# Mutations in a nanobody directed at a Roseburia adenylyltransferase

The target is the probable nicotinate-nucleotide adenylyltransferase from Roseburia.

Target sequence: MNIGILGGSFDPIHNGHLHMAKCAYESYALDQVWLIPAGHSPNKDEHGMTDAKDRFQMCKLAAQPYPWMTVSRLELDSAERSYTYRTMEKLSEQFPMHRFFFIMGGDSLDYFEQWKQPERIAKLATILVIPRDLFTIAALEKKIRLLQEQFPCDIRIVPCERFLMSSTKIRQALMRGEHPEHAFPEEVSAYIRRHHLYQS

Starting nanobody, numbered sequentially rather than by an antibody scheme: EVQLVESGGGLVQPGGSLTLSCAASGFTSRYLMWAWYRQAPGKKRELVAGIFNSGGTEYDDSVKGRFTISRDNAKNSVYLQMNSLRAEDTAVYYCARRFLDSSKRLKAVWGQGTLVTVSS

A model of the two together, with the target as the first chain:
Amino acid sequence: MNIGILGGSFDPIHNGHLHMAKCAYESYALDQVWLIPAGHSPNKDEHGMTDAKDRFQMCKLAAQPYPWMTVSRLELDSAERSYTYRTMEKLSEQFPMHRFFFIMGGDSLDYFEQWKQPERIAKLATILVIPRDLFTIAALEKKIRLLQEQFPCDIRIVPCERFLMSSTKIRQALMRGEHPEHAFPEEVSAYIRRHHLYQS
Amino acid sequence: EVQLVESGGGLVQPGGSLTLSCAASGFTSRYLMWAWYRQAPGKKRELVAGIFNSGGTEYDDSVKGRFTISRDNAKNSVYLQMNSLRAEDTAVYYCARRFLDSSKRLKAVWGQGTLVTVSS
């Protein structure tokens, strides 16, 4: 099967994440998209990240309406900090019959060669890049050519309607007692309220 | 196999209006979006407006509020309504249809272009 991979802290998952997943799913006719919540903070901010149980549950609630969307515990069940290349290795070893498509935003592609072992990621997956908007596609095409001169990689653009949203801005609004409209599905909103998440 | 034909260009005075049309002929498959580009003399081709298969639209800042992109899927056509035209809008306008080829690579089919001249 052709499987899209969307990683992140998902703190919380929001409609921007769902939009990215849907665009990649439809454009590339993927069979599924797997959400992989991060298990550990990459920095010393582990105390600032919402509990893994809550982030996983919110992802499951957000994914519920989409039979093609699955939430994986792979990084959550790991005792070690997970770099993307290591996650892709584990997926490829566990599921040798699947073809993986790693989904990222255009801003992430700008510094992809600085990631840990970017060439390993590119060997194990086709990379799907979602532009910020239509006007950034030409710059992304140029960046892709530059990356392909550095190492073998299959990087493809997903033209997608602009949808700007930030987990950080959502958390800040919730901590101020605000209700960010249309930020996430109703079931996620209800979970946040019931569990008193993101309160000051 | 897909051919795009633009029409509606011409000479117009500043402040005037034009409607550009572009129709696809031949076998057509799924597309991701339509776009209008323009190329002024001595300049590179640049994106003016785009419309996604879902209906969402995006515009260059220089044309927002003056230009409107629309489509008619039943006629395999895209349109650009251009109002309040200015001299700097003088260019050859190209329609494009963006799609994924059989190898899942983003490609474009281009029209031959239609000239718009804004002059007093």

All structures and binding outcomes described here are computational predictions, and none has been measured.

## Leu32→Ala

In a word, the predicted result of Leu32→Ala is better. This CDR1 position rests against the target's Pro159 with either side chain. Nearby, the binder's Leu100 comes into contact with Pro159 as its Leu106 leaves it, so the smaller alanine may let CDR3 settle more favorably around the proline. This candidate becomes the parent, the best design so far and the basis for the next comparison.

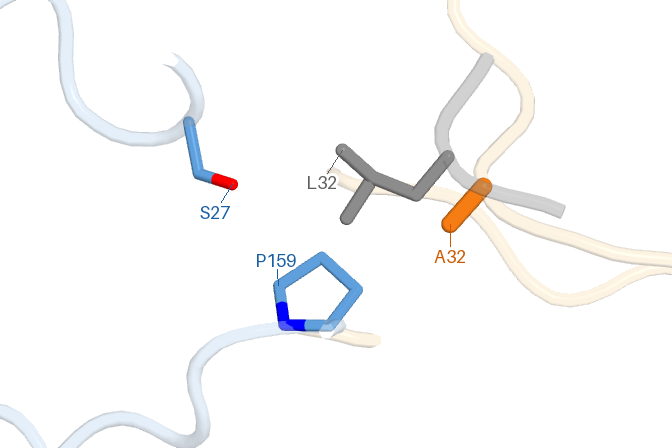
Leu32→Ala beside Ser27 and Pro159, with the old side chain in gray, the new one in orange and the target's residues in blue. Only one of the repeated predictions is pictured each time, with dashes for its possible hydrogen bonds; the description keeps to bonds found in a majority of the models.

## Phe52→His

If the binder takes on Phe52→His, its engagement with the target is expected to be enhanced. In CDR2, phenylalanine lies against the target's Leu134, Cys160 and Glu161, and histidine gives up only Cys160. The binder's Met33 also reaches target Ile137, while its Glu58 loses a hydrogen bond to the backbone of target Arg162. A smaller, more polar ring may better suit a site bordered by both a leucine and a glutamate. The mutation is carried forward.

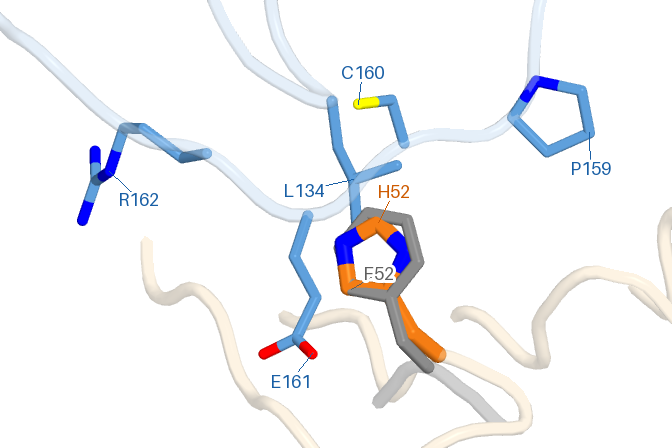
Phe52→His with the target's Leu134, Cys160, Glu161 and Arg162.

## Gly50→Arg

Once Gly50→Arg is made, the modelled interaction is severely undermined. The parent's glycine, in CDR2, only grazes the target's Leu134, and the arginine variant cannot be placed reliably on the target. There is probably too little room for a long, charged side chain beside this hydrophobic residue. Gly50 stays.

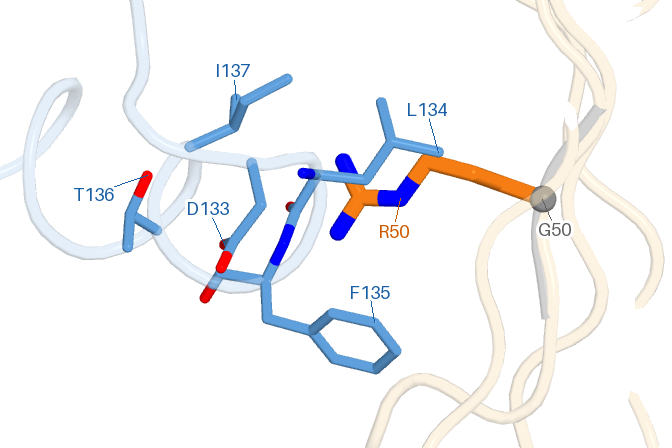
Gly50→Arg superimposed on the parent's pose, near target residues Asp133 to Ile137.

## Glu58→Tyr

The Glu58→Tyr variant is predicted to bind far less strongly than the parent. Glu58, in CDR2, lies against the target's Asp133, Leu134 and Arg162 and forms a hydrogen bond to the Leu134 backbone. Tyrosine removes the like-charge pairing with Asp133, yet yields no dependable pose. The glutamate's fit and hydrogen bond apparently outweigh any repulsion, and it is retained.

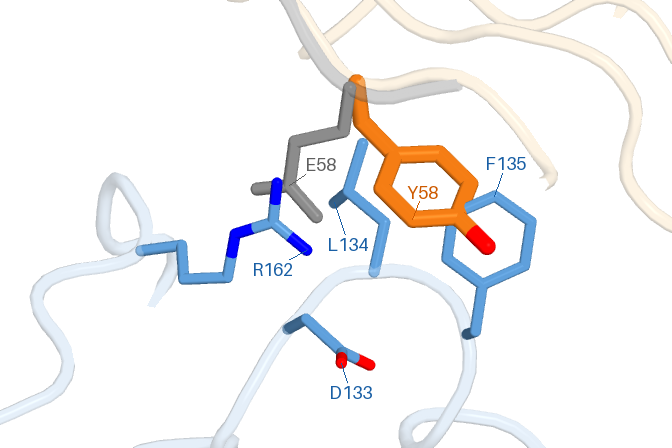
Glu58→Tyr laid onto the parent's pose, with the target's Asp133, Leu134, Phe135 and Arg162.

## Ala32→Tyr + Glu58→Val

Ala32→Tyr + Glu58→Val is predicted to be a major setback. No convincing complex emerges, so only the parent's contacts offer guidance. Tyrosine may crowd the target's Pro159, where alanine is already preferred to leucine, and the valine side chain cannot hydrogen-bond to the backbone of target Leu134. Either mutation could be responsible, and neither is kept.

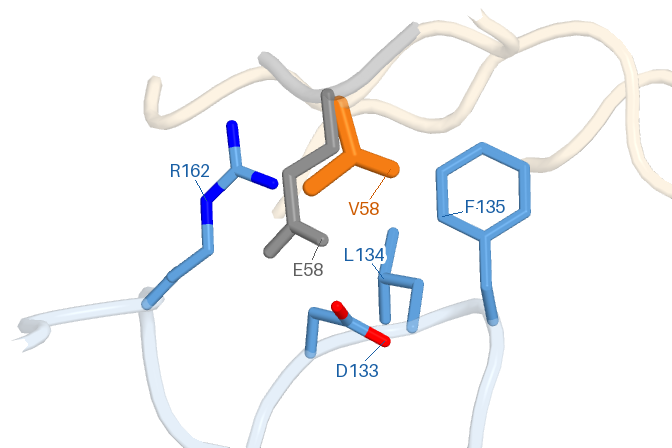
Glu58→Val overlaid on the parent's pose, beside the target's Asp133, Leu134 and Arg162.

## Met33→Phe + Ser54→Lys

The computed verdict on Met33→Phe + Ser54→Lys is, in a word, better. In CDR1, phenylalanine keeps methionine's contacts with the target's Leu134 and Ile137, though not Pro159. In CDR2, position 54 trades a hydrogen bond to target Glu161 for a salt bridge with target Glu26, while the backbone of the binder's Gly56 picks up a hydrogen bond to Glu161. A rigid ring on a hydrophobic patch and a new charge pair could each help, but their contributions cannot be separated. Both mutations enter the parent.

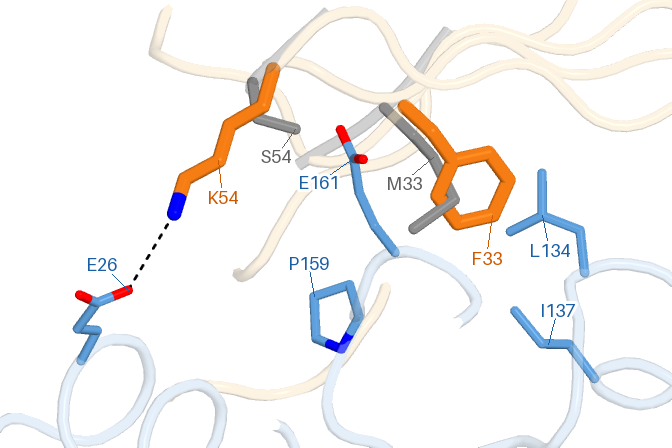
Met33→Phe + Ser54→Lys with the target's Glu26, Leu134, Ile137, Pro159 and Glu161.

## Glu58→Pro + Tyr59→Asn

If the binder acquires Glu58→Pro + Tyr59→Asn, its predicted engagement is greatly impaired. Proline forfeits the glutamate's hydrogen bond and its packing against the target's Asp133, Leu134 and Arg162. It merely brushes target Phe135, as position 59 does before and after. The binder's Ala32 leaves target Pro159, and its His52 exchanges Leu134 and Glu161 for Cys160. A new contact between binder Tyr31 and target Glu26 seems insufficient to compensate, and the parent stands.

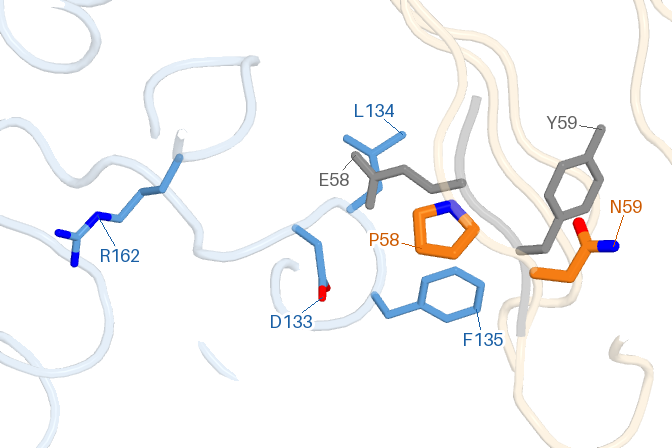
Glu58→Pro + Tyr59→Asn near the target's Asp133, Leu134, Phe135 and Arg162.

## His52→Leu + Leu106→Phe

With His52→Leu + Leu106→Phe in place, the computed interaction is preserved at about the parent's level. Leu52 keeps the target's Leu134 and Glu161 and adds Cys160, while Phe106, in CDR3, keeps Ile137 and Ile157 and adds Pro159. The binder's Lys54 also meets Glu161, and its Lys104 moves a backbone hydrogen bond from target Tyr28 to Arg156. The extra packing brings no evident benefit, which the contacts do not explain, and the pair is not adopted.

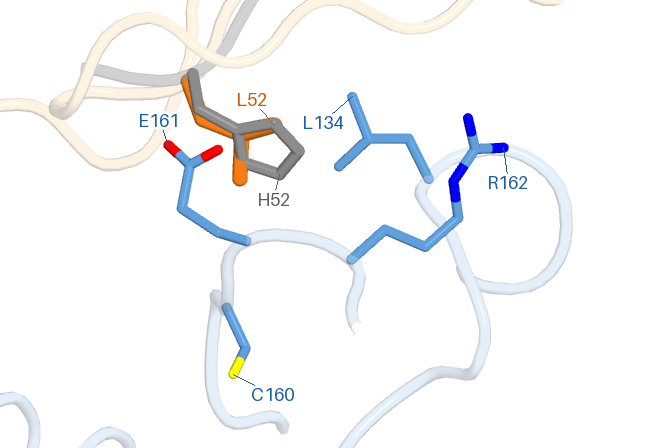
His52→Leu with the target's Leu134, Cys160, Glu161 and Arg162.

## Leu106→Pro

In the model, the Leu106→Pro variant seems to bind much more weakly than the parent. Leucine sits against the target's Ile137 and Ile157, whereas the proline variant has no trustworthy placement. Proline probably cannot span this hydrophobic surface, and its ring may also distort the CDR3 backbone. Leu106 remains.

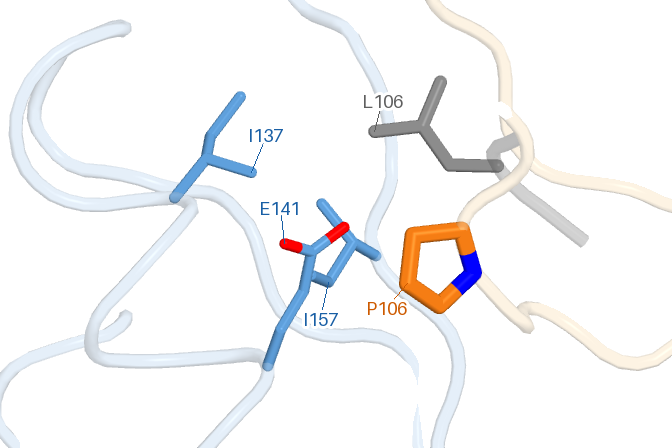
Leu106→Pro superimposed on the parent's pose, with the target's Ile137, Glu141 and Ile157.

## His52→Asn + Lys104→Trp

His52→Asn + Lys104→Trp is expected to be a large step backward. Asparagine loses the target's Leu134 and scarcely reaches Glu161, which also loses its hydrogen bond with the binder's Gly56. In CDR3, tryptophan retains lysine's packing and backbone hydrogen bond with target Tyr28 and adds Ser27. Elsewhere, the binder's Lys64 approaches the similarly charged target Arg162. The losses cluster in CDR2, although neither mutation is tested alone. Both are discarded.

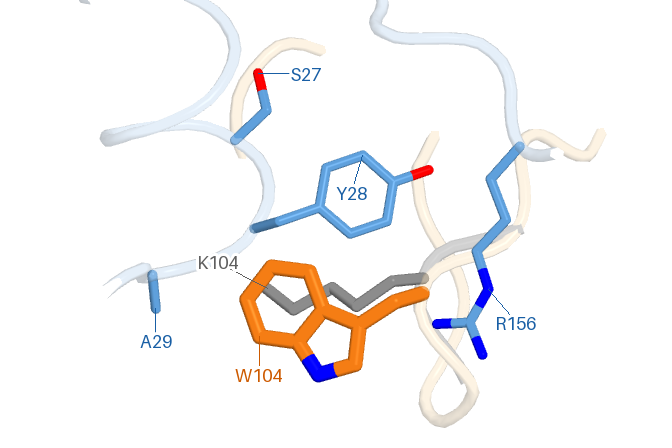
Lys104→Trp beside the target's Ser27, Tyr28, Ala29 and Arg156.

## Gly56→Ala + Tyr59→Phe

Summed up in a word, the prediction for Gly56→Ala + Tyr59→Phe is neutral. Alanine preserves the backbone hydrogen bond to the target's Glu161 and also leans against that residue. Phenylalanine, like tyrosine, only skims target Phe135, and the binder's Glu58 loses contact with target Arg162. These conservative CDR2 changes appear to be tolerated, but the parent is unchanged.

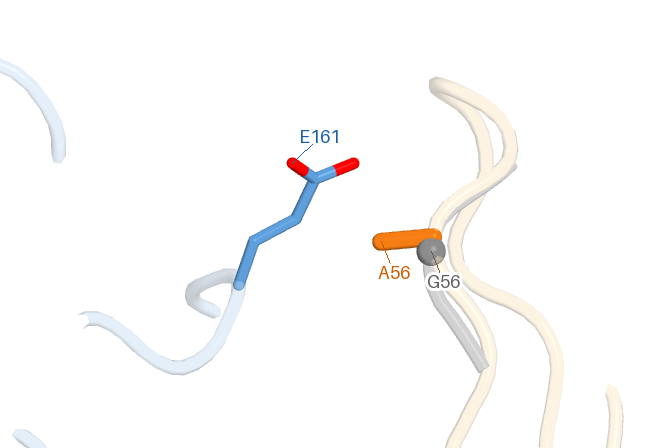
Gly56→Ala next to the target's Glu161.

## Ala32→Leu + Arg105→Ser

If the binder takes on Ala32→Leu + Arg105→Ser, its engagement is expected to suffer badly. In the parent, Ala32 touches the target's Pro159, while Arg105, in CDR3, forms a salt bridge with target Asp154 and lies along Arg156. Neither replacement holds a stable contact. The pose shifts, separating binder Leu100 from target Pro159 and binder Leu106 from target Ile137. Leucine is already the poorer choice at position 32, and losing the salt bridge plausibly adds to the cost. The pair is dropped.

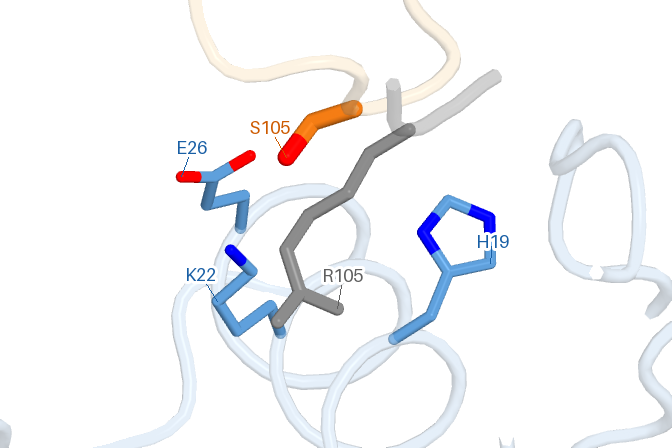
Arg105→Ser with the parent laid onto the new pose, showing the target's His19, Lys22 and Glu26.

## Arg98→Lys

Once Arg98→Lys is introduced, the predicted interaction is sharply weakened. This CDR3 arginine forms a salt bridge with the target's Glu141, on a helix. Lysine keeps the charge but gives no reliable complex, suggesting that the site depends on arginine's reach or the hydrogen-bonding geometry of its flat guanidinium group. Arg98 is kept.

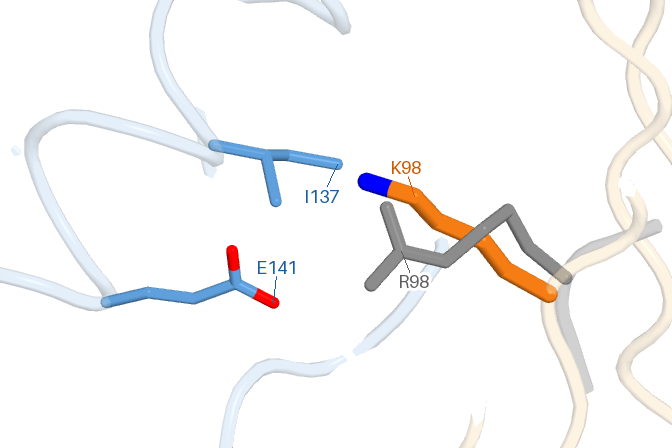
Arg98→Lys overlaid on the parent's pose, near the target's Ile137 and Glu141.

## Lys104→Glu

By computation, the Lys104→Glu variant appears to bind far less strongly than the parent. Lysine rests on the target's Tyr28 and makes a backbone hydrogen bond to it; with glutamate, the binding mode is uncertain. Lys104 has no salt bridge to lose, so its contacts do not fully explain the result, though a shorter, acidic side chain may lie poorly against the aromatic ring. The parent retains lysine.

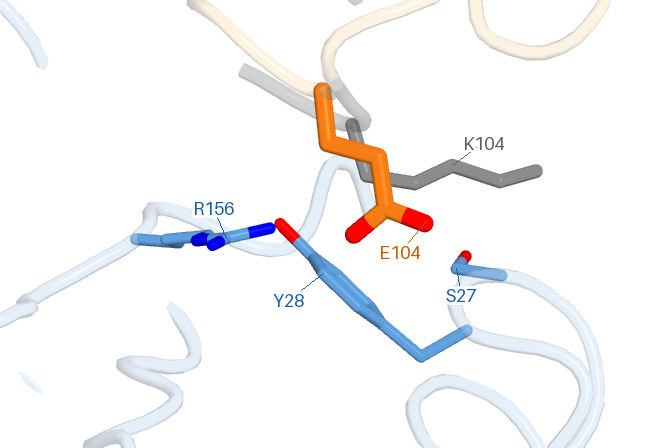
Lys104→Glu laid onto the parent's pose, with the target's Ser27, Tyr28 and Arg156.

## Arg105→Glu

Arg105→Glu is, by prediction, a severe setback. Arginine pairs with the target's Asp154 despite sitting close to the positive Arg156 on the same strand. Glutamate could in principle pair with Arg156 instead, but no credible pose is found. Attraction to Asp154 seems to matter more, and reversing the charge would turn it into repulsion. Arg105 stays.

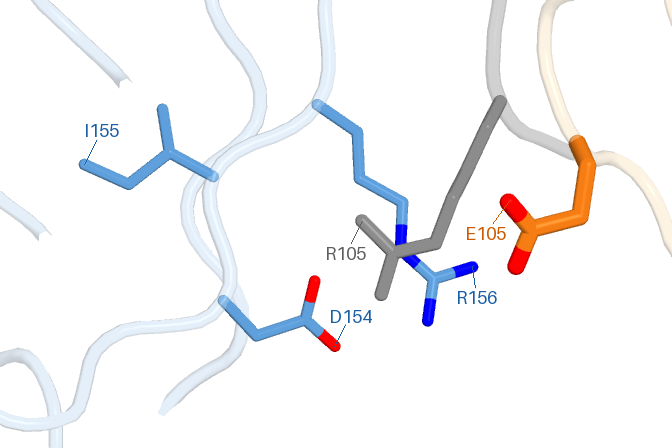
Arg105→Glu superimposed on the parent's pose, beside the target's Asp154, Ile155 and Arg156.

## Ser103→Gln

Neutral is the word for the modelled effect of Ser103→Gln. Both residues hydrogen-bond to the target's Arg156 through the CDR3 backbone, which probably explains why the longer side chain makes little difference. The parent keeps its serine.

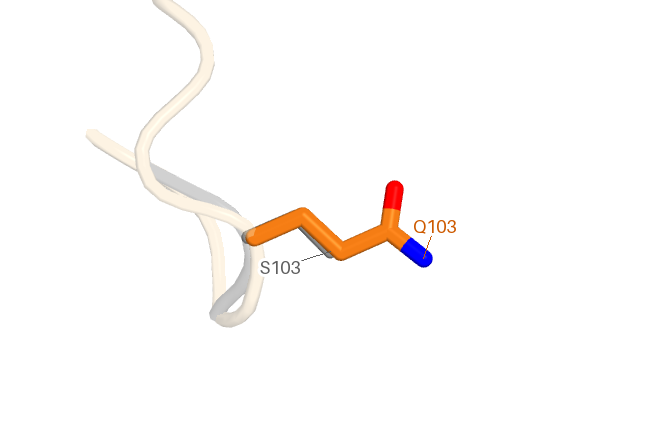
Ser103→Gln, with no target residue close enough to be drawn.

## Gly55→Phe

If the binder carries Gly55→Phe, its computed engagement is heavily impaired. The glycine's backbone hydrogen bond to the target's Glu161 disappears, and phenylalanine makes only glancing contact with Glu161 and His19 of the target. This part of CDR2 may need glycine's small size or conformational freedom to present its backbone. The mutation is set aside.

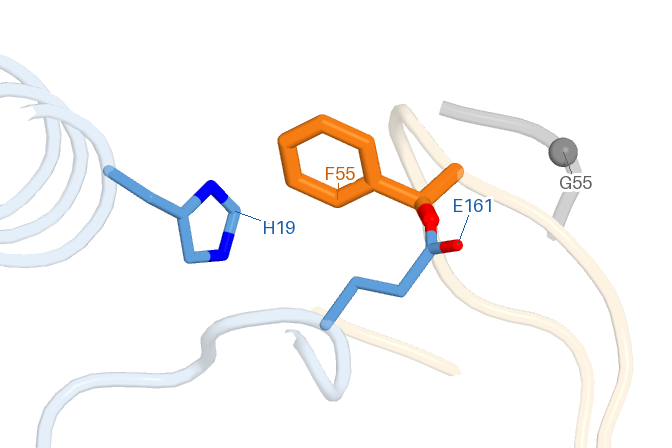
Gly55→Phe with the parent laid onto the new pose, near the target's His19 and Glu161.

## Phe33→Leu + Arg105→Asp

Phe33→Leu + Arg105→Asp is predicted to be a major loss. Leucine gives up the target's Ile137 and hardly reaches Leu134, while aspartate loses the salt bridge to target Asp154 and only grazes Arg156. The binder's Lys104 gains a backbone hydrogen bond to Arg156, and its Glu58 parts from target Arg162. The outcome agrees with that of glutamate at position 105, but thinner packing at position 33 may contribute. Neither mutation is retained.

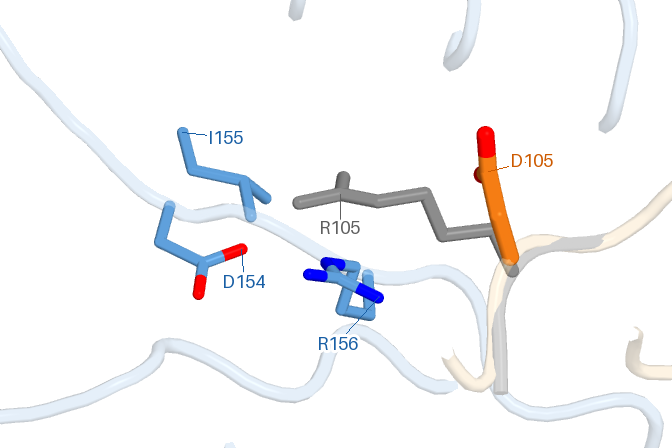
Arg105→Asp with the target's Asp154, Ile155 and Arg156.

## The resulting design

The best design in the series carries Leu32→Ala + Met33→Phe + Phe52→His + Ser54→Lys. It is predicted to bind far better than the starting nanobody, and its interface is modelled with confidence.

Final sequence: EVQLVESGGGLVQPGGSLTLSCAASGFTSRYAFWAWYRQAPGKKRELVAGIHNKGGTEYDDSVKGRFTISRDNAKNSVYLQMNSLRAEDTAVYYCARRFLDSSKRLKAVWGQGTLVTVSS

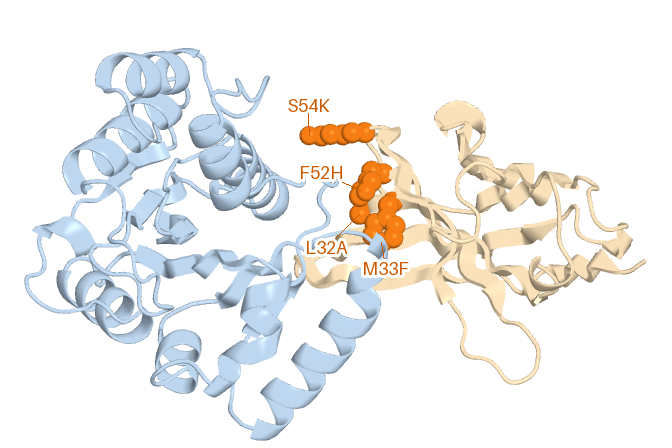
The whole final complex, with the target in pale blue, the binder in pale orange and the side chains that differ from the start as orange spheres.

## What the target asks of a binder

The predictions favor closely fitted hydrophobic packing over the target's Leu134, Phe135, Ile137, Ile157 and Pro159, supplied by the binder's Ala32, Phe33, Leu100, Leu106 and framework Leu47. Larger is not necessarily better: alanine outranks leucine at position 32, and histidine outranks phenylalanine at 52.

Around this patch, they favor arginine at binder positions 98 and 105, facing the target's Glu141 and Asp154, and glutamate at 58 to bond with the Leu134 backbone. Lysine at 54 reaches target Glu26, although its benefit is seen only together with Phe33. Small residues at 55 and 56 offer their backbone to target Glu161. There is some latitude in the binder for Gln103, for Ala56 with Phe59, and for Leu52 with Phe106.

The predictions argue against bulky replacements for the binder's Gly50 and Gly55, proline at 106, acidic residues at 104 or 105, and even lysine at 98. They also favor keeping Glu58 and Arg105 despite their like-charged neighbors on the target, since every candidate that replaces either is expected to bind far more weakly.